# Mutating a minibinder against a YbgC/FadM family thioesterase

The target is a YbgC/FadM family acyl-CoA thioesterase from Gammaproteobacteria.

Target sequence: MQSDNKNPVFSQVYRVYYEDTDAGGVIYHSNYLKFMERVRTEWLRSFGYSQHELAKEGLLFVVYSIALRYLAPGRLDDELIVTATVKEAKRASFVFFQQIYKQCVDGDNVLLCEGDVRLSLIDGVHFKSKPLPVGFIDKFLS

Starting binder: GARFYRLPDPFRDGFVDFYLDADGRVYRPDNPDALTITVNRRRDGDAPPYYEVRIEFGDFPAPPSIAELDAMLDFLISLAQ

Here is the predicted structure of the unmutated complex.
């Protein structure tokens, strides 16, 4: 038997509201990015790091690239499961793998969107990369 | 060269302006290095098509608005149909 040793999956659930959708009730493509960002924010918060407090220290987590697959549309009143898993962690950068599922009552959840989000920690004053705090990676990968 | 496009803003009266280059990249006229987006349509056999999207953010004094992102993504996905 093979056991999968995977980094922990963090997730949040969001209801799709009217403001998230176009006139046809389909989620704006850009809103998937907003849902993913919210989950990363809550992931960071769960380890005691608030973006507000980091910003007071002049530190920003900044997305510098996103690679996604848009697989199926989500719609008004859907319940979305938005996940984040640390795929790679380096001295000054992270890669998250994130997925967005439509939660279904009567069957398997439907994968709507997935992909990689690459972030750096930067000095918000000079826009230069900064190393992660000592022990930061260990808190999130165990 | 690059072609210029002006599309209706999805959220307000107004327009979103961008260039599309020969390589299929979309970028803003006022800061072309601040943001690029590419979209490729993919299909694995007879399965429904999907869209691979890559977004690269450059130097960060001028992040894109939500309207800019949405208009450019919708445009590129419609072109990839």
């Amino acid at each position: 038997m093979q056991s999968d040793n995977k980094n922990p999956v963090f997730s949040q659930v969001y209801r799709v509201y009217y403001e998230d959708t176009d006139a046809g009730g389909v989620i704006y493509h850009s809103n998937y990015l907003k849902f993913m960002e919210r989950v990363r924010t809550e992931w960071l918060r769960s380890f005691g790091y608030s973006q507000h407090e980091l910003a007071k220290e002049g530190l920003l987590f900044v997305v510098y690239s996103i690679a996604l697959r848009y697989l199926a549309p989500g719609r008004l009143d859907d319940e979305l499961i938005v996940t984040a898993t640390v795929k790679e962690a380096k001295r000054a950068s992270f890669v998250f793998f994130q997925q967005i599922y439509k939660q279904c009552v009567d069957g398997d959840n439907v994968l709507l969107c997935e992909g990689d989000v690459r972030l750096s920690l930067i000095d918000g004053v000079h826009f230069k990369s900064k190393p992660l705090p000592v022990g930061f990676i260990d808190k999130f990968l165990s | 060269g690059a072609r210029f496009y002006r599309l209706p803003d999805p959220f307000r009266d107004g327009f979103v302006d961008f260039y599309l280059d020969a390589d299929g990249r979309v970028y803003r006229p006022d800061n072309p290095d601040a943001l690029t987006i590419t979209v490729n349509r993919r299909r694995d056999g007879d399965a429904p098509p999907y869209y691979e999207v890559r977004i690269e953010f450059g130097d960060f004094p001028a992040p894109p608005s939500i309207a800019e992102l949405d208009a450019m993504l919708d445009f590129l996905i419609s072109l990839a149909q």

All structures and binding outcomes here are computed predictions, not measurements.

## 1. E52V, V53W and I77S

Suppose E52V, V53W and I77S enter the binder together. On its strand, Glu52 grazes target Leu68 and Arg69, while Val53 pairs backbones with Leu68 and rests on Tyr70. Its helical Ile77 lies against target His29. What happens to binding?

It would probably weaken sharply, and no reliable complex emerges. Tryptophan may crowd the strand pairing and serine may cover His29 poorly, but the effects cannot be separated. The starting design remains the reference.

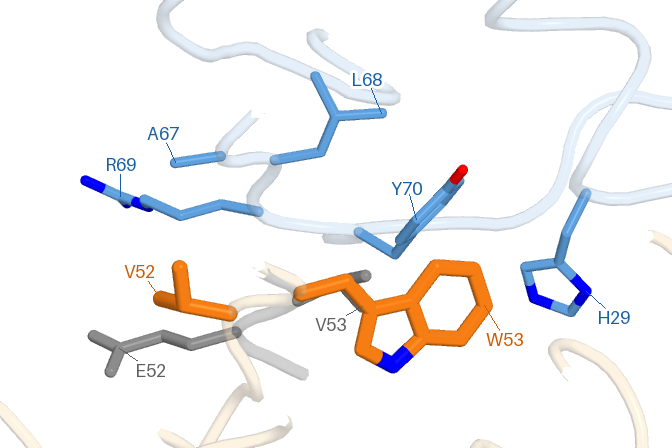
V53W and E52V near target His29 and Ala67 to Tyr70, with old side chains gray, new ones orange and target residues blue. Here and below, any dashes link polar atoms that lie close in one sampled model; the text counts only contacts that most of the models share.

## 2. L73H

Binder Leu73, on the helix, packs against target His29. Does L73H improve the fit?

No, predicted binding is far worse, and the binder finds no convincing placement. This spot probably needs a nonpolar side chain, which a polar ring replaces badly.

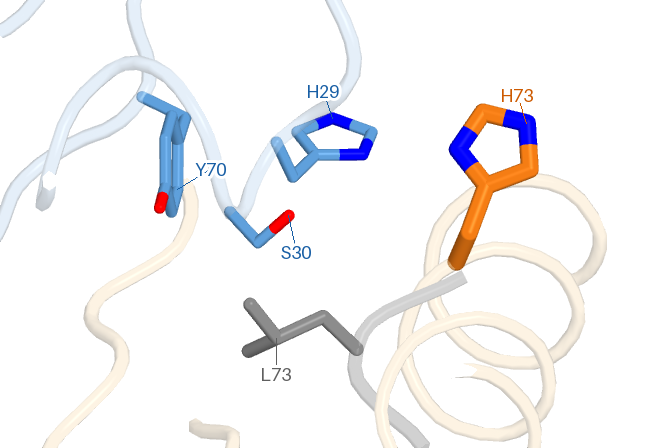
L73H laid onto the earlier design's pose, beside target His29, Ser30 and Tyr70.

## 3. Y50R, R54D and F60E

On the binder's strand, Tyr50 leans on target Arg69 and Leu71, and Arg54 skims Ser65 to Ala67. Its loop residue Phe60 meets target Val62 and Phe127. Are Y50R, R54D and F60E worth making?

Probably not; binding is predicted to fall. Arg50 keeps only Leu71, Asp54 hardly reaches the target, and Glu60 has no lasting contact. Trading aromatic rings for charges plausibly sacrifices useful packing.

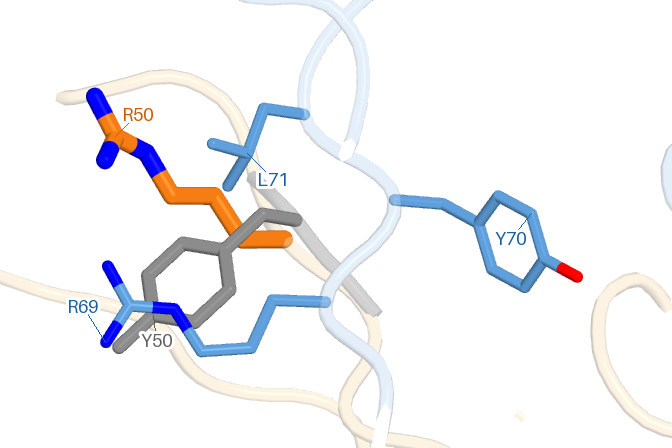
Y50R beside target Arg69, Tyr70 and Leu71.

## 4. I77P

Is I77P, which replaces a helical binder residue resting on target His29, a help, a hindrance or neither?

A hindrance, the prediction says. Pro77 loses hold of the target, and binder Asp70 drops its hydrogen bond to the His29 backbone. Binder Phe60 gains target Ile122, but proline lacks a backbone NH and may distort the helix.

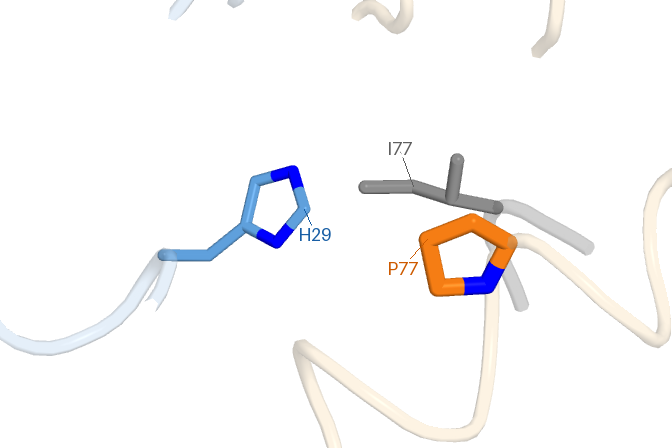
I77P beside target His29.

## 5. E52F and I55F

Binder Glu52 only brushes the target, and its strand neighbour Ile55 pairs backbones with target Ile66. Does a variant with E52F and I55F outperform the reference?

No, the two are predicted to be on par. Phe52 packs on target Ala67, and Phe55 keeps the pairing while packing on Leu33 and Ile66. Binder Glu56 gains a hydrogen bond to target Ser65, but binder Asp70 loses its bond to the His29 backbone. Gains and losses may cancel, and neither mutation is kept.

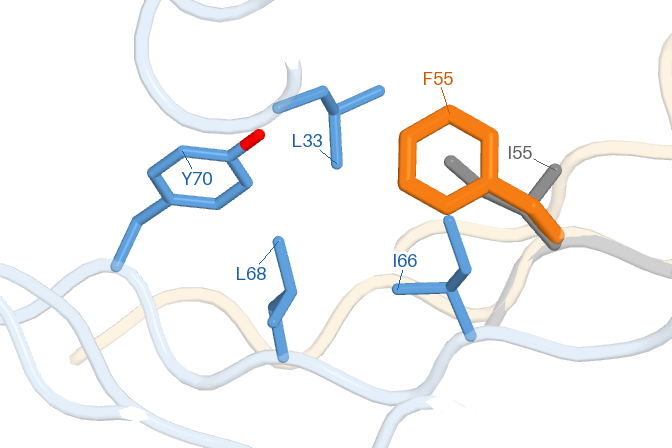
I55F among target Leu33, Ile66, Leu68 and Tyr70.

## 6. R54F

Suppose R54F replaces the binder's strand arginine, which lightly touches target Ser65, Ile66 and Ala67. How would binding respond?

Probably with little change. Phe54 settles on Ser65 and Ala67, but these small residues may offer a ring too little surface to matter. Arg54 stays.

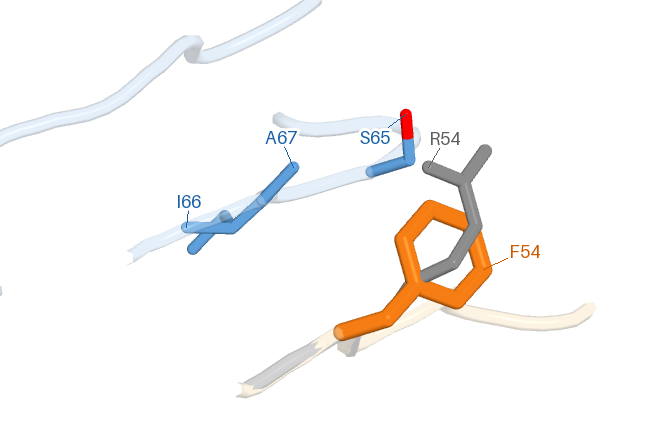
R54F over target Ser65, Ile66 and Ala67.

## 7. F11W and L73I

Binder Phe11 reaches target Tyr28 from a loop, and Leu73 meets target His29 from the helix. Do F11W and L73I make the surfaces more complementary?

No, modelled binding worsens. Both new residues keep the same partners, so the contacts leave the loss unexplained. Isoleucine branches closer to the backbone than leucine and may fit less well, though tryptophan could equally be responsible.

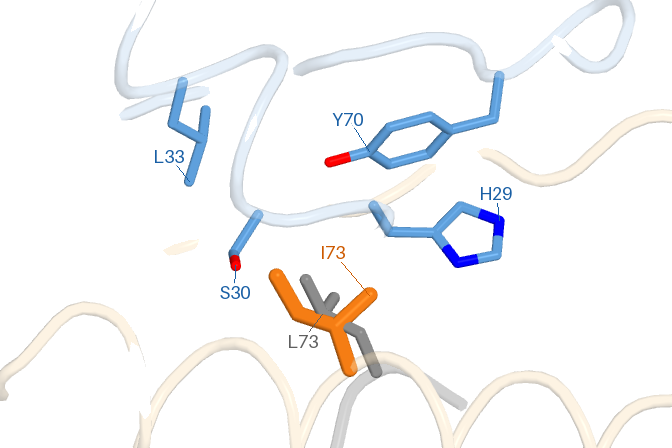
L73I near target His29, Ser30, Leu33 and Tyr70.

## 8. E52Y, E56H and L73A

How about E52Y, E56H and L73A? The binder's strand glutamates sit at the fringe of contact, Glu52 by target Leu68 and Arg69, Glu56 by Tyr64 and Ser65. Its Leu73 covers target His29.

A steep fall in binding is predicted, with no trustworthy complex. Alanine removes most of the side chain facing His29, making it a plausible culprit, although it is not tested alone.

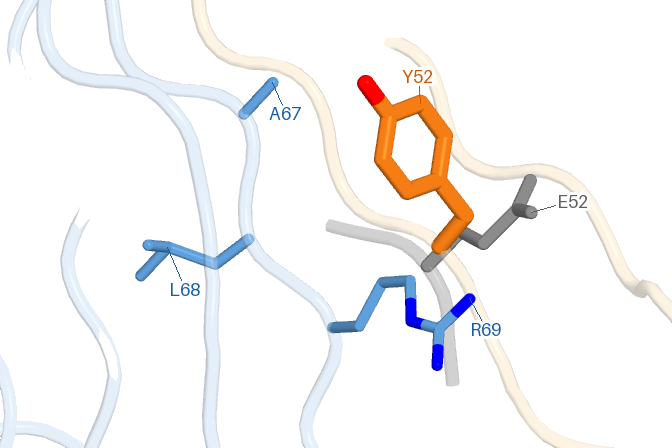
E52Y beside target Ala67, Leu68 and Arg69.

## 9. Y51F and D74S

Binder Tyr51 pairs its strand backbone with target Tyr70, and Asp74 on the helix hydrogen-bonds to target His29. What is the verdict on Y51F with D74S?

A predicted help, and this variant becomes the reference. Both interactions survive, so the bond to His29 needs no negative charge. Binder Glu56 now bonds to target Ser65, and binder Ile66 packs on target Ser30. Shedding a hydroxyl and a charge may let the binder seat more closely, but neither mutation can claim the gain alone.

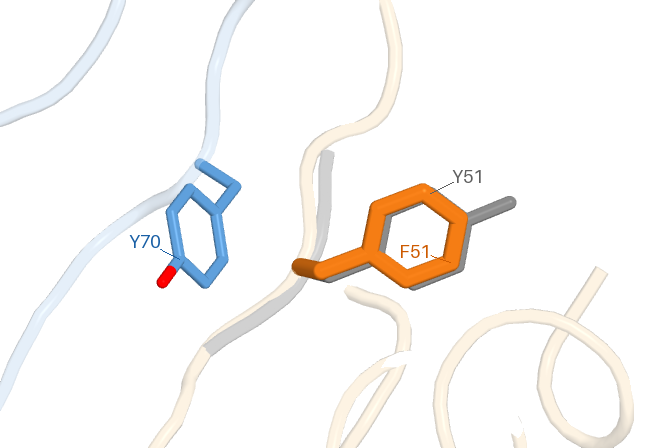
Y51F beside target Tyr70.

## 10. F60K, D70K and I77V

In the new reference, binder Phe60 rests on target Val62, and Ile77 on target His29 and Tyr70. Binder Asp70 packs on target Tyr28 and Ser30, hydrogen-bonding to Ser30 and the backbone of His29 and Ser30. Does the F60K, D70K and I77V variant beat it?

No, it is predicted to do far worse, and its placement is unreliable. Lysine's side chain cannot accept hydrogen bonds as a carboxylate does, which probably undoes the hold on that backbone. Lost packing at binder positions 60 and 77 may contribute.

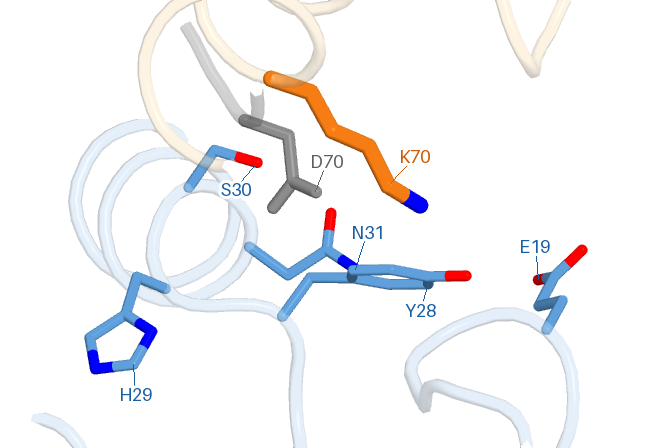
D70K near target Glu19, Tyr28, His29, Ser30 and Asn31.

## 11. L69F

Suppose the binder's helix takes L69F, where leucine just grazes target Ser30 and Leu33. What would binding do?

It would probably weaken. Phe69 packs on Leu33, and binder Ile55 on target Ile66. However, binder Glu56 loses its bond to target Ser65, binder Ile66 leaves Ser30, and Asp70 loses the His29 backbone. The larger ring may nudge the helix out of position.

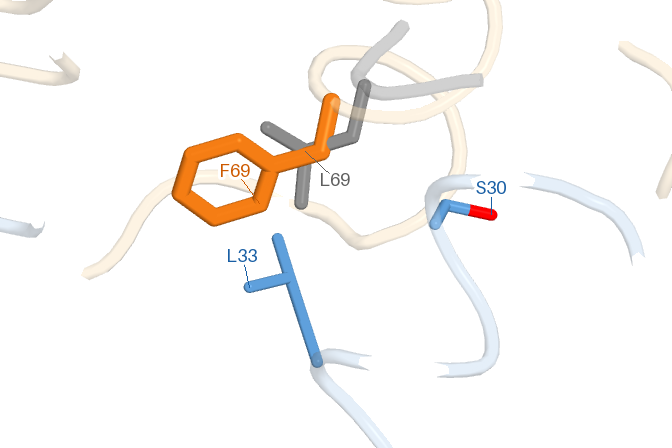
L69F beside target Ser30 and Leu33.

## 12. D70E

Binder Asp70 sits against target Tyr28 and Ser30, bonding to Ser30 and the backbone of His29 and Ser30. Does D70E improve this fit?

Yes, predicted binding improves, and the mutation is carried forward. Glu70 keeps those interactions and adds packing on His29, although binder Glu56 lets go of target Ser65. The extra methylene probably brings more surface against the target while preserving the acceptor group.

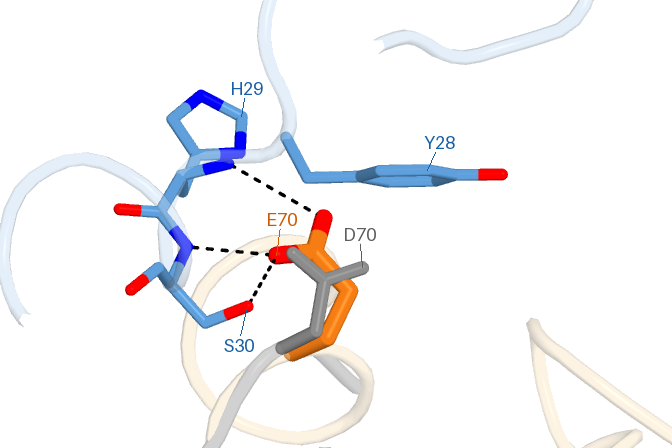
D70E against target Tyr28, His29 and Ser30.

## 13. I77Q

Binder Ile77 lies against the rings of target His29 and Tyr70. Is I77Q worthwhile?

Probably not; a large loss of binding is predicted, and no dependable complex forms. Glutamine suits helices, so the likelier problem is a flexible, polar side chain where compact hydrophobic packing is needed.

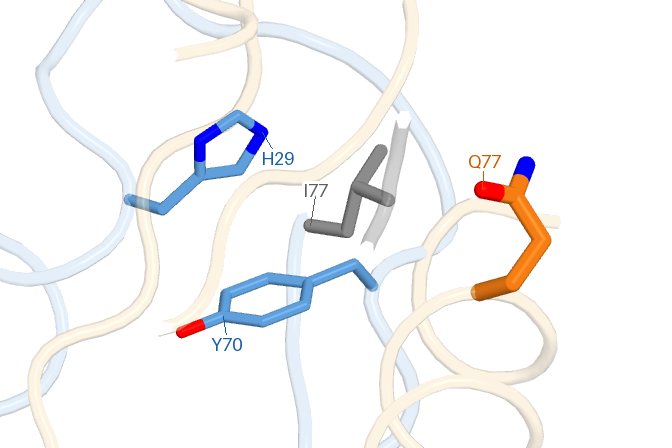
I77Q laid onto the earlier design's pose, near target His29 and Tyr70.

## 14. V53I

Binder Val53 pairs backbones with target Leu68 and packs on target Tyr70. Would V53I help, hinder or do neither?

It is predicted to hinder badly. Ile53 makes the same contacts, so they do not explain the drop. The space may be too tight for even one more carbon, which would also fit the earlier variant containing tryptophan here.

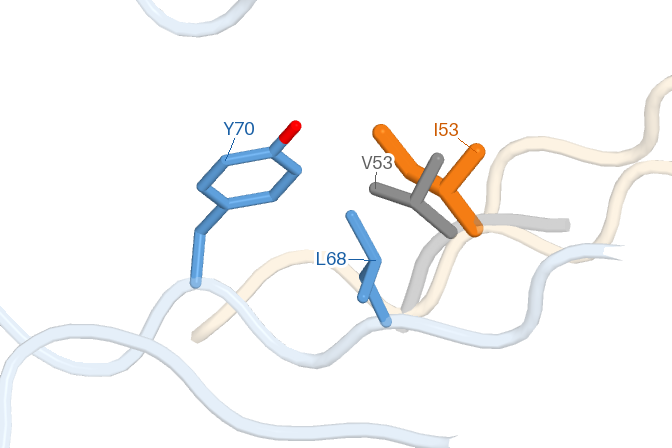
V53I beside target Leu68 and Tyr70.

## 15. E56D, G58N and P63Q

Binder Glu56 brushes target Tyr64 and Ser65, while Gly58 and Pro63, in the following loop, make no persistent contact. Do E56D, G58N and P63Q together outperform the reference?

Yes, according to the prediction, and all three are kept. Asp56 hydrogen-bonds to target Ser65, as binder Arg54 now does too. Asn58 stays clear of the target, and Gln63 only skims Val62 and Val63. The shorter acid may hold Ser65 more steadily, though the loop mutations could also matter.

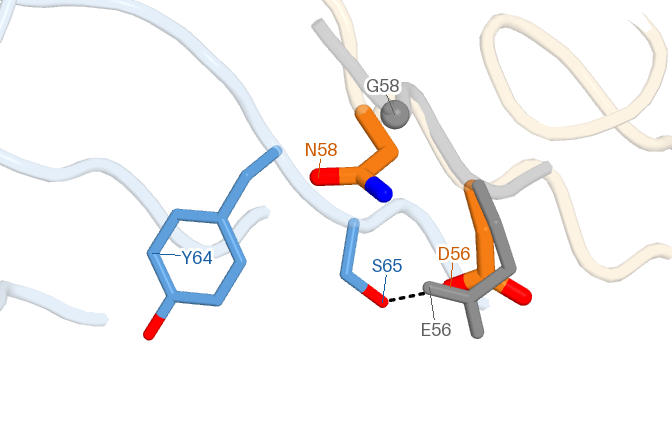
E56D and G58N near target Tyr64 and Ser65.

## 16. Y50M, E52D and F60L

Suppose Y50M, E52D and F60L are introduced. Binder Tyr50 packs on target Arg69 and Leu71, Glu52 grazes Leu68, and Phe60 rests on Val62. What becomes of binding?

It would likely weaken. Asp52 forms a salt bridge with Arg69, and Leu60 touches Val62, Tyr64 and Ile122. Yet Met50 retains only Leu71, and binder Arg42 ends up near target Arg69. That repulsion and the missing rings may outweigh the new contacts.

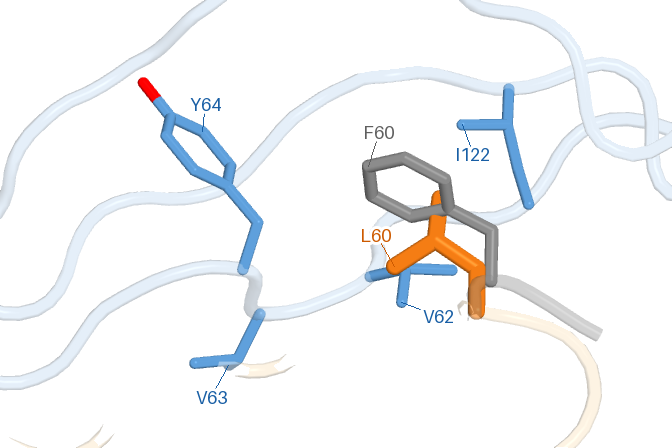
F60L among target Val62, Val63, Tyr64 and Ile122.

## 17. F11Y, R54Q and L73T

Binder Phe11 packs on target Tyr28 and Leu73 on His29, while Arg54 bonds to target Ser65 and lies over Ala67. Do F11Y, R54Q and L73T give a better match?

No, computed binding declines. Tyr11 keeps Tyr28 and adds a hydrogen bond to Ser30, and Gln54 preserves arginine's contacts. Thr73, however, scarcely reaches target His29 and Tyr70, and binder Ile77 loses Tyr70. Looser helix packing is the likeliest cause.

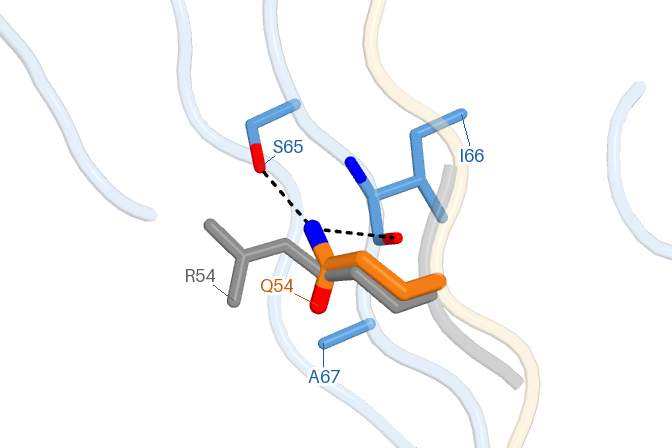
R54Q over target Ser65, Ile66 and Ala67.

## 18. Y50D, D56T and F57W

Along the binder's strand, Tyr50 covers target Arg69 and Leu71, and Asp56 bonds to Ser65. Phe57 packs on target Val63, Tyr64 and Ile66, pairing backbones with Tyr64. Are Y50D, D56T and F57W worth trying?

Probably not; binding is predicted to drop sharply. Asp50 keeps Leu71 and forms a salt bridge with Arg69, and Trp57 adds Ser65 to its partners. But neither Thr56 nor binder Arg54 bonds to Ser65, and binder Arg42 approaches the like-charged Arg69. These costs, or tryptophan's bulk, may account for the loss.

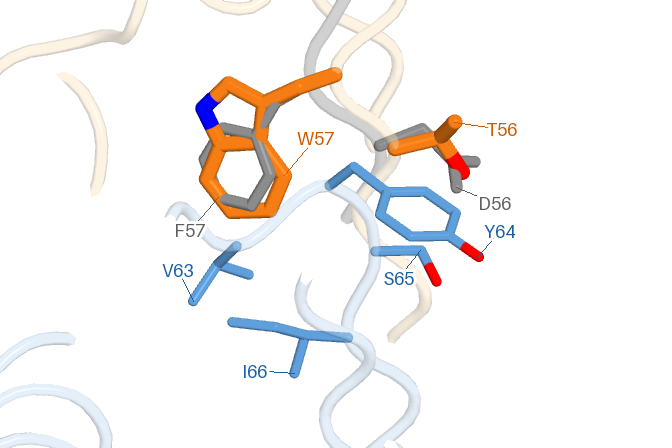
F57W and D56T along target Val63, Tyr64, Ser65 and Ile66.

## 19. F51Y and E70D

Binder Phe51 pairs backbones with target Tyr70, and Glu70 packs and hydrogen-bonds along the target's Tyr28 to Ser30 stretch. What is the verdict on restoring the starting residues with F51Y and E70D?

A major hindrance, as modelled. The hydrogen bonds remain, but Asp70 no longer packs on His29. This agrees with the earlier gain from D70E alone, though so small a contact change hardly explains the size of the drop, and the returning hydroxyl may contribute.

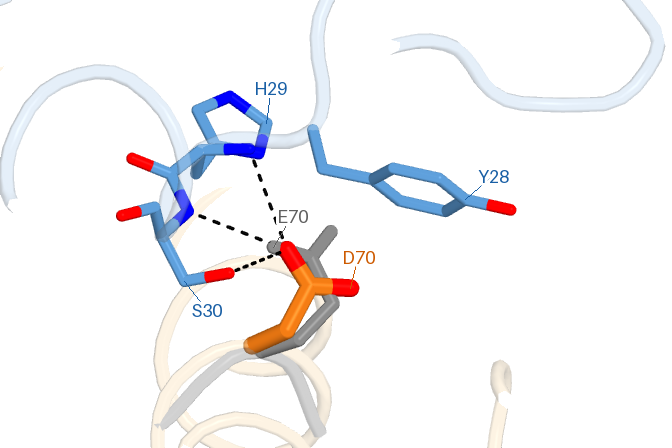
E70D against target Tyr28, His29 and Ser30.

## What does this target want from a binder?

The best design is variant 15, which carries Y51F, E56D, G58N, P63Q, D70E and D74S. It is predicted to bind far better than the start, with a confidently modelled interface.

Final binder: GARFYRLPDPFRDGFVDFYLDADGRVYRPDNPDALTITVNRRRDGDAPPYFEVRIDFNDFPAQPSIAELEAMLSFLISLAQ

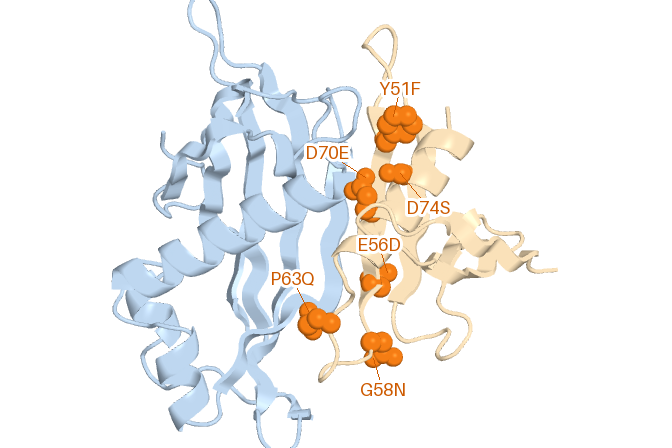
The final complex, with the target pale blue, the binder pale orange and side chains that differ from the start as orange spheres.

The predictions favor a binder strand that pairs with the target's, joining binder positions 51, 53, 55 and 57 to the backbones of target Tyr70, Leu68, Ile66 and Tyr64. Position 53 does best as a small valine, and the best design has phenylalanine at 51 and 57. Binder Asp56 and Arg54 supply hydrogen bonds to target Ser65, although position 54 also tolerates phenylalanine earlier on.

They also favor a helix fitted around target His29. Binder Glu70 offers an acceptor with the reach to pack there too, Ser74 gives a small polar partner, and Leu73 and Ile77 provide hydrophobic cover. Every variant altering either of those last two fares worse.

At the edges, the predictions support keeping the binder's rings: Phe11 on target Tyr28, Tyr50 on Arg69 and Leu71, and Phe60 on Val62. That evidence comes only from combined mutations.

They argue against extra bulk at binder positions 53 and 69, polar residues at 73 and 77, proline at 77 and, less certainly, a positive charge at 70. An added salt bridge or a wider contact is no guarantee of better predicted binding when existing packing or hydrogen bonds are lost with it.